The target was a cupin domain-containing protein from Streptomyces, possibly represented here by a single domain.

Target sequence: MTITQTDTTRAGFTVVTPEDLEREYPAVPLYEGITAYPVAWTDPVNGERLPREAFVRFEPGAGYPEQDVHADSSETVLVLLGLLEDENGSYTPGTRIEGARGSFHTPRSSTGCLLYVTFPDR

Its binding site spanned strands and loops, mixing nonpolar side chains, acidic groups and accessible backbone. The starting design was a 74-residue minibinder with three helices and two strands.

Starting sequence: SKEERYERAVERFVERVRRKARKAGVDPEEAAEAALEKVRRNPKARKAPAFRVQLNLPNKDGEEVVIQSMLQVD

Here is the predicted structure of the unmutated complex.
């Protein structure tokens, strides 16, 4: 599903489209071919702000080179586009995945994908 | 300047990594050195407003511990 807007705010509503992520949000590189676009941040704790919510984009064939560990929060992932893959399976658009605190996996995407990720415990 | 802001951000980042390492029982200088190496290996880190680092290092008991922190430029 794609909602296209040239502007993130219109009449008191904030609209985010996948096509405009890099223009509208800071690009935070994670690994080669994998970028986060945080849309909400924590308040600073010990001088550090963390994403509470972010889009994450995988280029086709990209994958984490090491385990992604959910050390400080559980993680909720919604697959928006493409295929997300890990040791436990393959996930198509509309799939919601919850990783408990302390869980880990090695995500990748043969097709490329777009995810919406939240960190409820941050 | 832009370079000065980045250098201060790196200094804050390294100190956070040291602090987290001490709390986890990991050699703080080993952790700082590993974190800086990850930053150096990713040239996009200098251009980005933030860059996430994850380390897997042994504590004093030989157990692998995960340390995560963000290099953030104001």
């Amino acid at each position: 599903m794609t909602i296209t807007q040239t502007d993130t705010t219109r009449a008191g509503f904030t609209v985010v489209t996948p096509e405009d992520l890099e223009r509208e949000y800071p690009a935070v590189p994670l690994y080669e071919g994998i970028t986060a676009y945080p849309v909400a941040w924590t308040d600073p704790v010990n001088g550090e702000r963390l994403p509470r919510e972010a889009f994450v984009r995988f280029e086709p064939g990209a994958g984490y080179p090491e385990q992604d560990v959910h050390a400080d929060s559980s993680e909720t992932v919604l697959v928006l586009l493409g295929l997300l893959e890990d040791e436990n399976g393959s996930y198509t658009p509309g799939t919601r995945i919850e990783g408990a605190r302390g869980s880990f996996h090695t995500p990748r995407s043969s097709t490329g994908c777009l995810l919406y990720v939240t960190f409820p415990d941050r | 300047s832009k370079e000065e802001r980045y250098e201060r951000a790196v200094e804050r980042f390294v100190e956070r990594v040291r602090r987290k390492a001490r709390k986890a029982g990991v050699d703080p200088e080993e952790a700082a050195e590993a974190a800086l190496e990850k930053v150096r290996r990713n040239p996009k880190a200098r251009k980005a407003p933030a860059f996430r680092v994850q380390l897997n290092l042994p504590n004093k008991d030989g157990e692998e511990v995960v340390i995560q922190s963000m290099l953030q430029v104001d």

All structures and binding outcomes below were predicted computationally, not measured. Each trial was made from, and compared with, the current lead, initially the starting design. Residues belong to the binder unless labelled as the target's.

## Trial 1

A50→D replaced a first-strand alanine resting on target V28, and M70→I a second-strand methionine that touched target W41 and formed a backbone hydrogen bond with target E48. There was reason to expect weaker binding from the pair. No reliable complex was modelled. A charge beside nonpolar valine may have been costly, although the branched isoleucine could also have contributed.

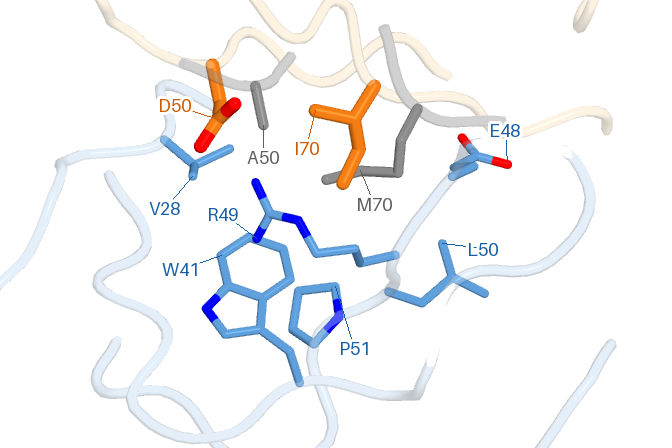
M70→I and A50→D near target V28, W41 and E48, with old side chains gray, new ones orange and target residues blue. Only one of the repeated predictions is pictured each time, with dashes for its possible hydrogen bonds; the description keeps to bonds found in a majority of the models.

## Trial 2

R19→Y changed a first-helix residue that grazed target N46, while R52→D changed a first-strand arginine that lay against target L30 and formed a salt bridge with target D68. The predicted effect on binding was detrimental. The binder could not be placed confidently, plausibly because aspartate turned attraction to target D68 into repulsion.

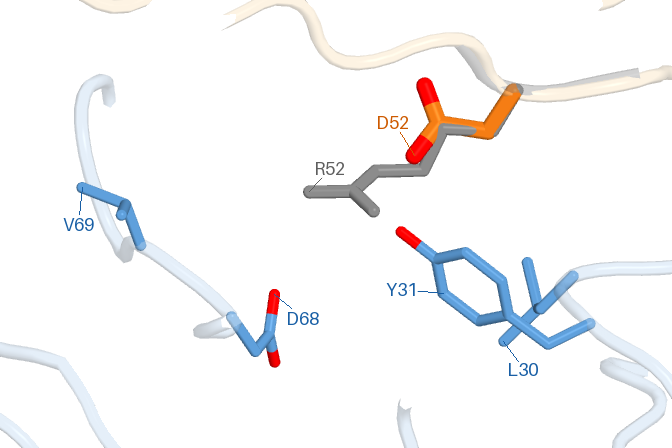
R52→D, superimposed on the earlier design's pose, near target L30 and D68.

## Trial 3

Q68→D, S69→L and Q72→G altered the second strand, where the old residues hydrogen-bonded to the target's V69 backbone, E48 and R49 backbone, respectively. The variant showed a large loss in computed affinity. No dependable pose emerged. Disrupting these hydrogen bonds together probably loosened the strand's hold.

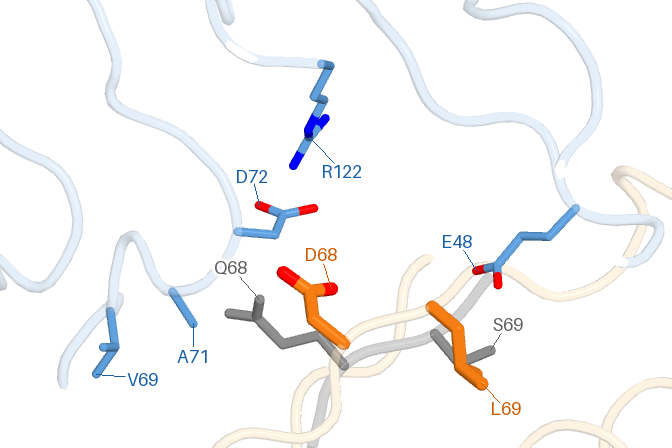
Q68→D and S69→L near target E48, V69 and A71.

## Trial 4

Q72→N shortened the glutamine that leaned on target R49 and hydrogen-bonded to its backbone. Stronger binding was expected, and the variant became the current lead. Asparagine kept both interactions, while A50 gained contact with target W41 and M70 with target L50. The shorter amide may have let the strands settle closer.

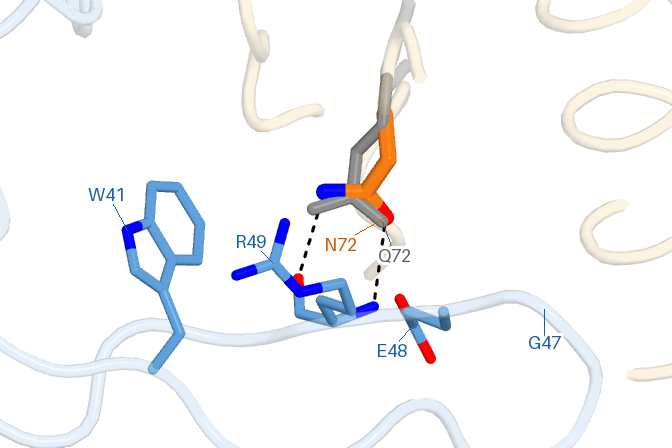
Q72→N near target W41, E48 and R49.

## Trial 5

R16→E reversed a first-helix charge that touched target G47 and E48 and hydrogen-bonded to the former's backbone; A50→D replaced the alanine against target V28 and W41. The modelled effect was strongly detrimental. The complex became uncertain. Both acids seemed poorly suited, one facing a like charge and the other a nonpolar patch.

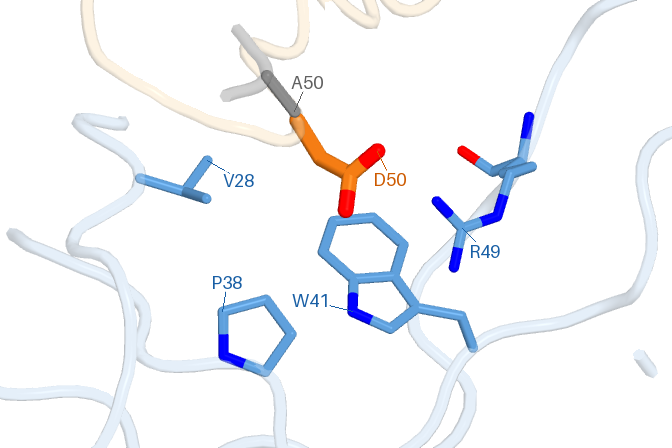
A50→D, superimposed on the earlier design's pose, near target V28 and W41.

## Trial 6

N42→M replaced a loop residue that brushed target P29, and N56→H a first-strand residue hydrogen-bonded to target E66. The variant gained predicted affinity and became the current lead. Methionine settled against target P29 and Y31. Histidine contacted target E66 and Q67, hydrogen-bonding to the latter's backbone, and Q54 added a bond to the backbone of target V69. Either better coverage of the target's rings or the new backbone bonds could explain the gain.

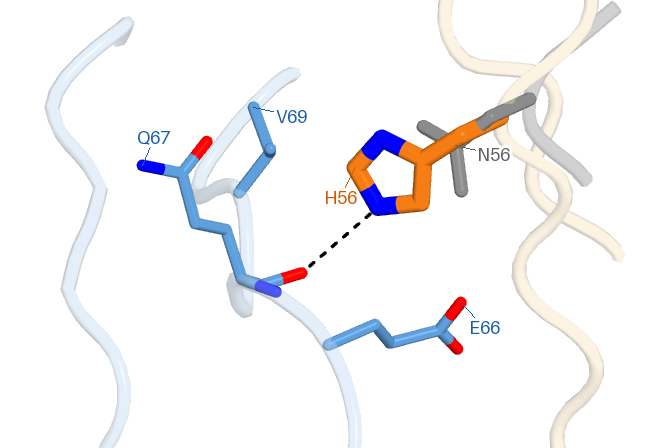
N56→H near target E66, Q67 and V69.

## Trial 7

R19→K, K38→Q and H56→Q changed, respectively, a marginal contact with target N46, a second-helix salt bridge to target E66, and the histidine on target E66 and Q67. Binding was expected to weaken. Neither K19 nor Q38 held a consistent contact, and Q56 only grazed target Q67. Losing the charge pair and the histidine's interactions probably released this target loop.

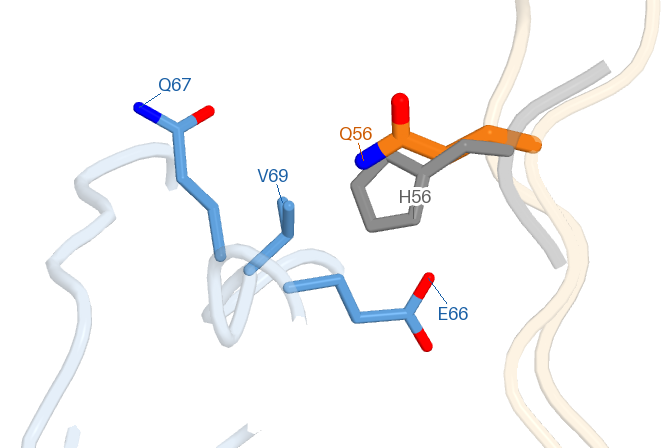
H56→Q near target E66, Q67 and V69.

## Trial 8

A9→G and F13→L in the first helix accompanied E64→P in the second strand; none of the old residues steadily touched the target. The computed effect was favorable, and all three edits entered the current lead. The new residues also lacked steady target contacts, so the contacts did not explain the gain.

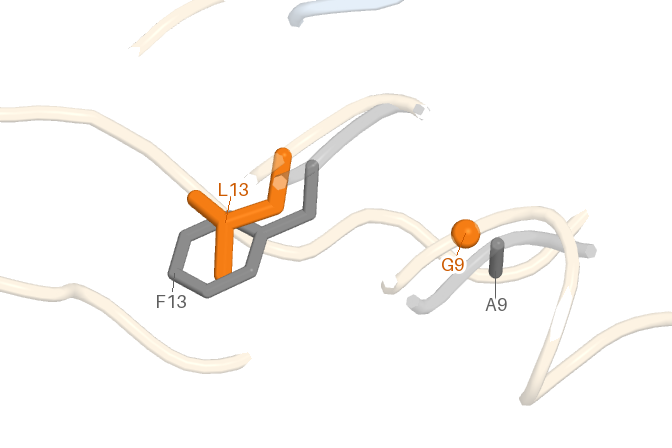
A9→G and F13→L, with no target residue close enough to draw.

## Trial 9

K38→R replaced the lysine paired with target E66, and F51→W enlarged a first-strand ring lying on target P29. Predicted affinity fell sharply. No trustworthy arrangement was found. Since arginine retained the charge, crowding by tryptophan seemed the likelier cause, though it was not tested alone.

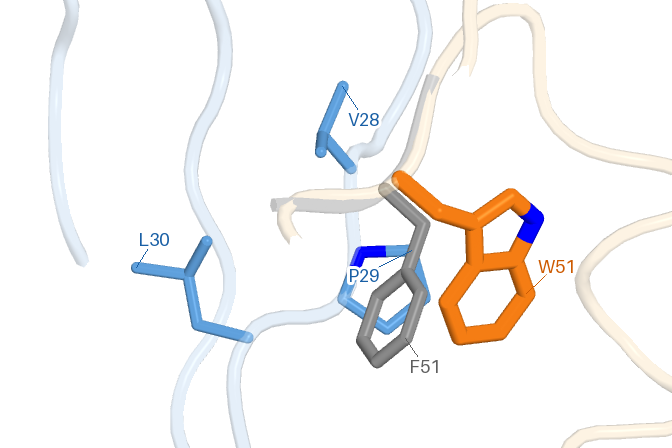
F51→W near target V28, P29 and L30.

## Trial 10

In the first helix, Y6→F changed a residue without lasting target contact, and K20→R a lysine salt-bridged to target E48. There was reason to expect stronger binding, and the variant became the current lead. R20 kept the bridge, while F6 made no consistent contact. Arginine's broader charged group may have engaged the carboxylate better, but an indirect contribution from F6 remained possible.

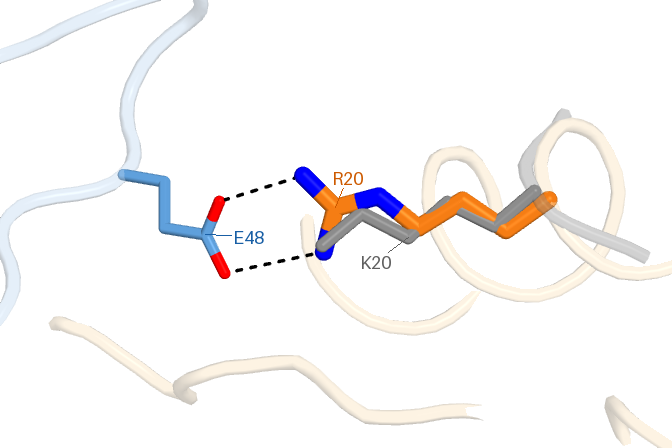
K20→R beside target E48.

## Trial 11

R52→P replaced the arginine paired with target D68. The predicted effect was severely detrimental. Proline touched target L30, but the bridge disappeared and the binder shifted. R16 lost its bond to the backbone of target G47, and M42 left target P29 and Y31. Besides removing the charge, proline, which lacks a backbone NH, may have distorted the strand.

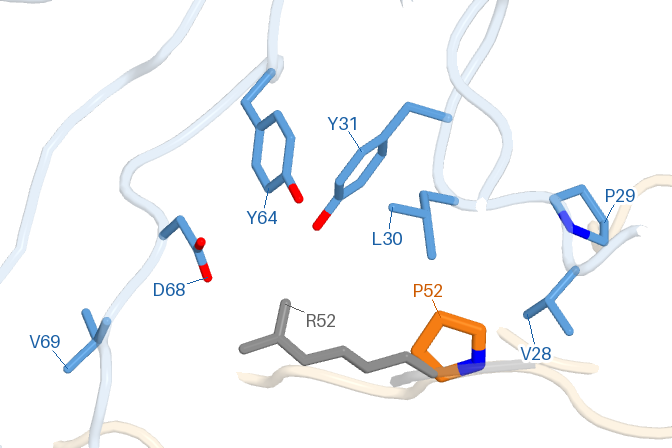
R52→P near target L30, Y31 and D68.

## Trial 12

R20→K and R52→P replaced the arginines paired with target E48 and D68, respectively. The variant showed a large loss in modelled affinity. K20 kept its bridge, whereas P52 merely rested on target L30. M42 lost target P29 and Y31, and K44 lost target P29. The proline, damaging by itself in trial 11, was probably the main cause.

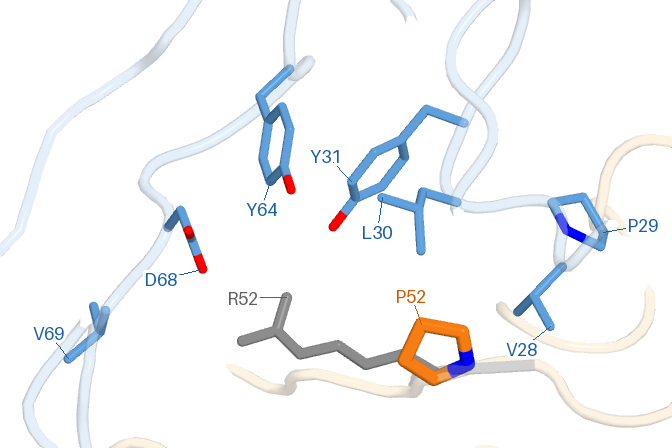
R52→P near target P29, L30 and D68.

## Trial 13

R19→G removed a side chain skimming target N46, and A50→T enlarged the alanine against target V28 and W41. Much weaker binding was expected. The binder's placement was unresolved. As with aspartate, position 50 may have lacked room for threonine, although glycine could also have destabilized the first helix.

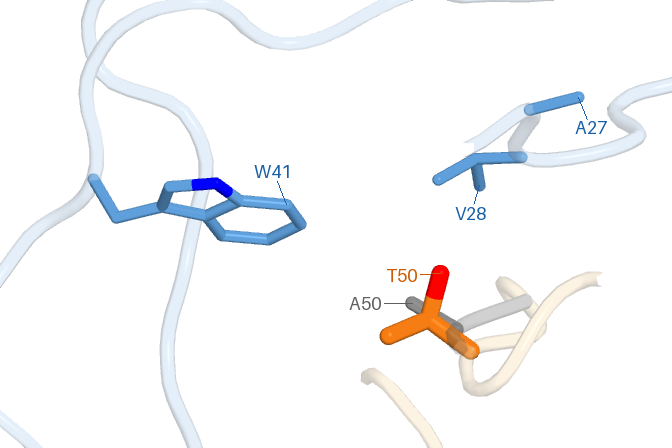
A50→T near target A27, V28 and W41.

## Trial 14

R19→E, K44→L and P49→L changed the arginine near target N46, a third-helix lysine on target P29, and a loop proline on target P26 and V28. The computed effect was strongly unfavorable. E19 had no steady contact, L44 stayed on target P29, and L49 retained only target P26. Q54 and Q68 lost their bonds to the backbone of target Q67 and V69, respectively, although Q68 gained one to target D72. Without proline's rigidity, the loop may have positioned the strands less well.

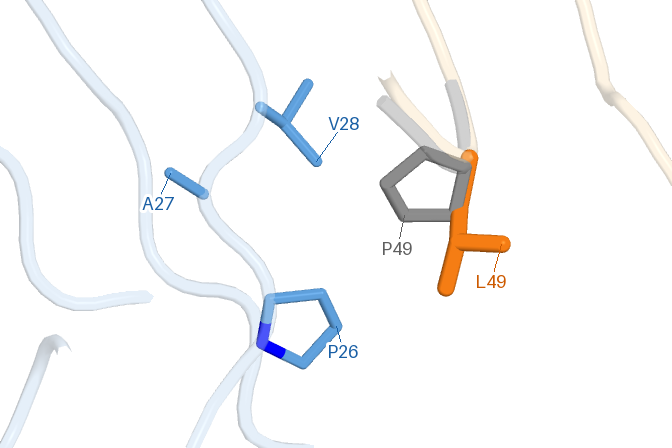
P49→L near target P26, A27 and V28.

## Trial 15

V39→I changed a second-helix residue lacking regular target contact, and R52→P the partner of target D68. Predicted affinity dropped steeply. No convincing complex emerged. Given trial 11, the proline was probably sufficient to explain this, leaving isoleucine's effect unknown.

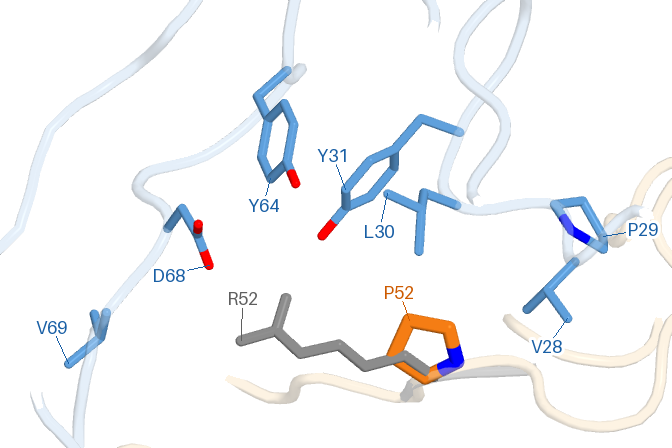
R52→P, superimposed on the earlier design's pose, near target L30 and D68.

## Trial 16

K38→R replaced the lysine bridging to target E66, and N72→L the asparagine that touched target E48 and R49 and bonded to the latter's backbone. There was reason to expect weaker binding. R38 preserved the bridge, and leucine kept the packing but not the hydrogen bond. Elsewhere, R52 gained contact with target L30 and P49 lost target V28. The missing amide was a plausible cause.

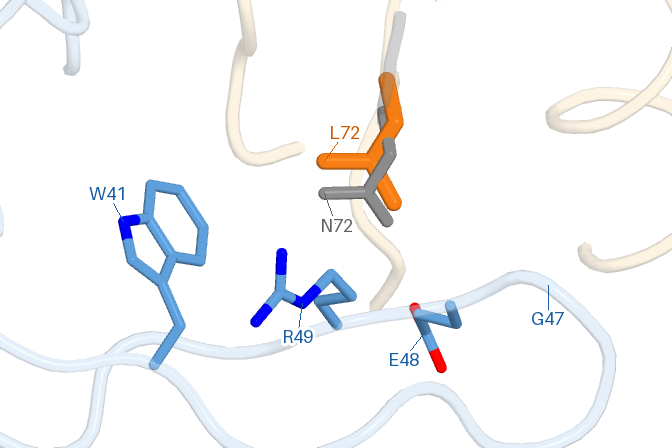
N72→L near target W41, E48 and R49.

## Trial 17

L13→H changed a residue without steady target contact, M42→N the methionine on target P29 and Y31, and N72→Q the asparagine on target E48 and R49. The variant showed a large loss in computed affinity. H13 and N42 held no consistent contacts, while Q72 retained its interactions with target R49. R52 gained target L30, but P49 lost target V28, A50 lost target W41, and S69 lost its bond to target E48. The two reversions probably undid earlier gains, and histidine may have disturbed the fold.

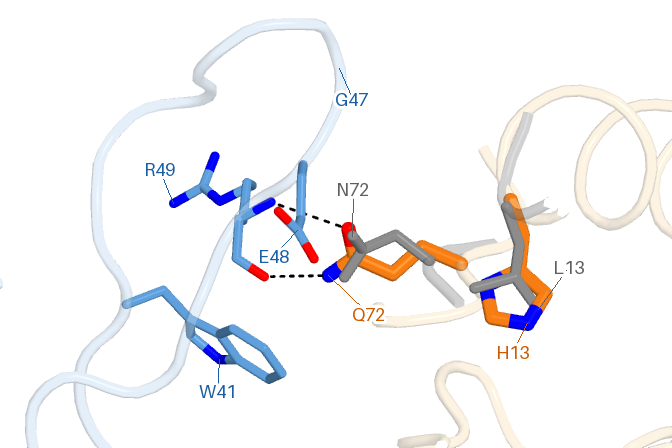
N72→Q and L13→H, shown with target W41, E48 and R49.

## Final design and target preferences

The best design came from trial 10 and carried Y6→F, A9→G, F13→L, K20→R, N42→M, N56→H, E64→P and Q72→N. Its interface was modelled confidently, and its predicted binding was far better than the starting design's.

Final sequence: SKEERFERGVERLVERVRRRARKAGVDPEEAAEAALEKVRRMPKARKAPAFRVQLHLPNKDGEPVVIQSMLNVD

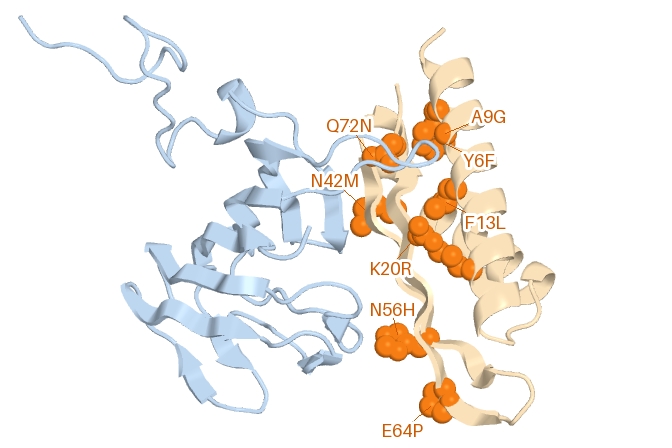
The final complex, with the target pale blue, the binder pale orange and side chains differing from the start as orange spheres.

The predictions favored positive side chains opposite the target's acids: R16 and R20 at target E48, K38 at target E66, and especially R52 at target D68. They also favored closely fitted nonpolar residues, with P49 on target P26 and V28, a small A50 against target V28 and W41, F51 on target P29, and M42 across target P29 and Y31. Polar Q54, H56 and Q68 bonded to the backbone at target Q67 and V69, while S69, M70 and N72 held the target's E48–P51 loop. A short amide was preferred at position 72.

The clearest edit to avoid was proline at position 52. More tentatively, since they were tried only alongside other edits, the predictions disfavored acids at positions 16 and 52, larger residues at 50 and 51, replacement of P49, and loss of the side chains that hydrogen-bonded to the target's backbone.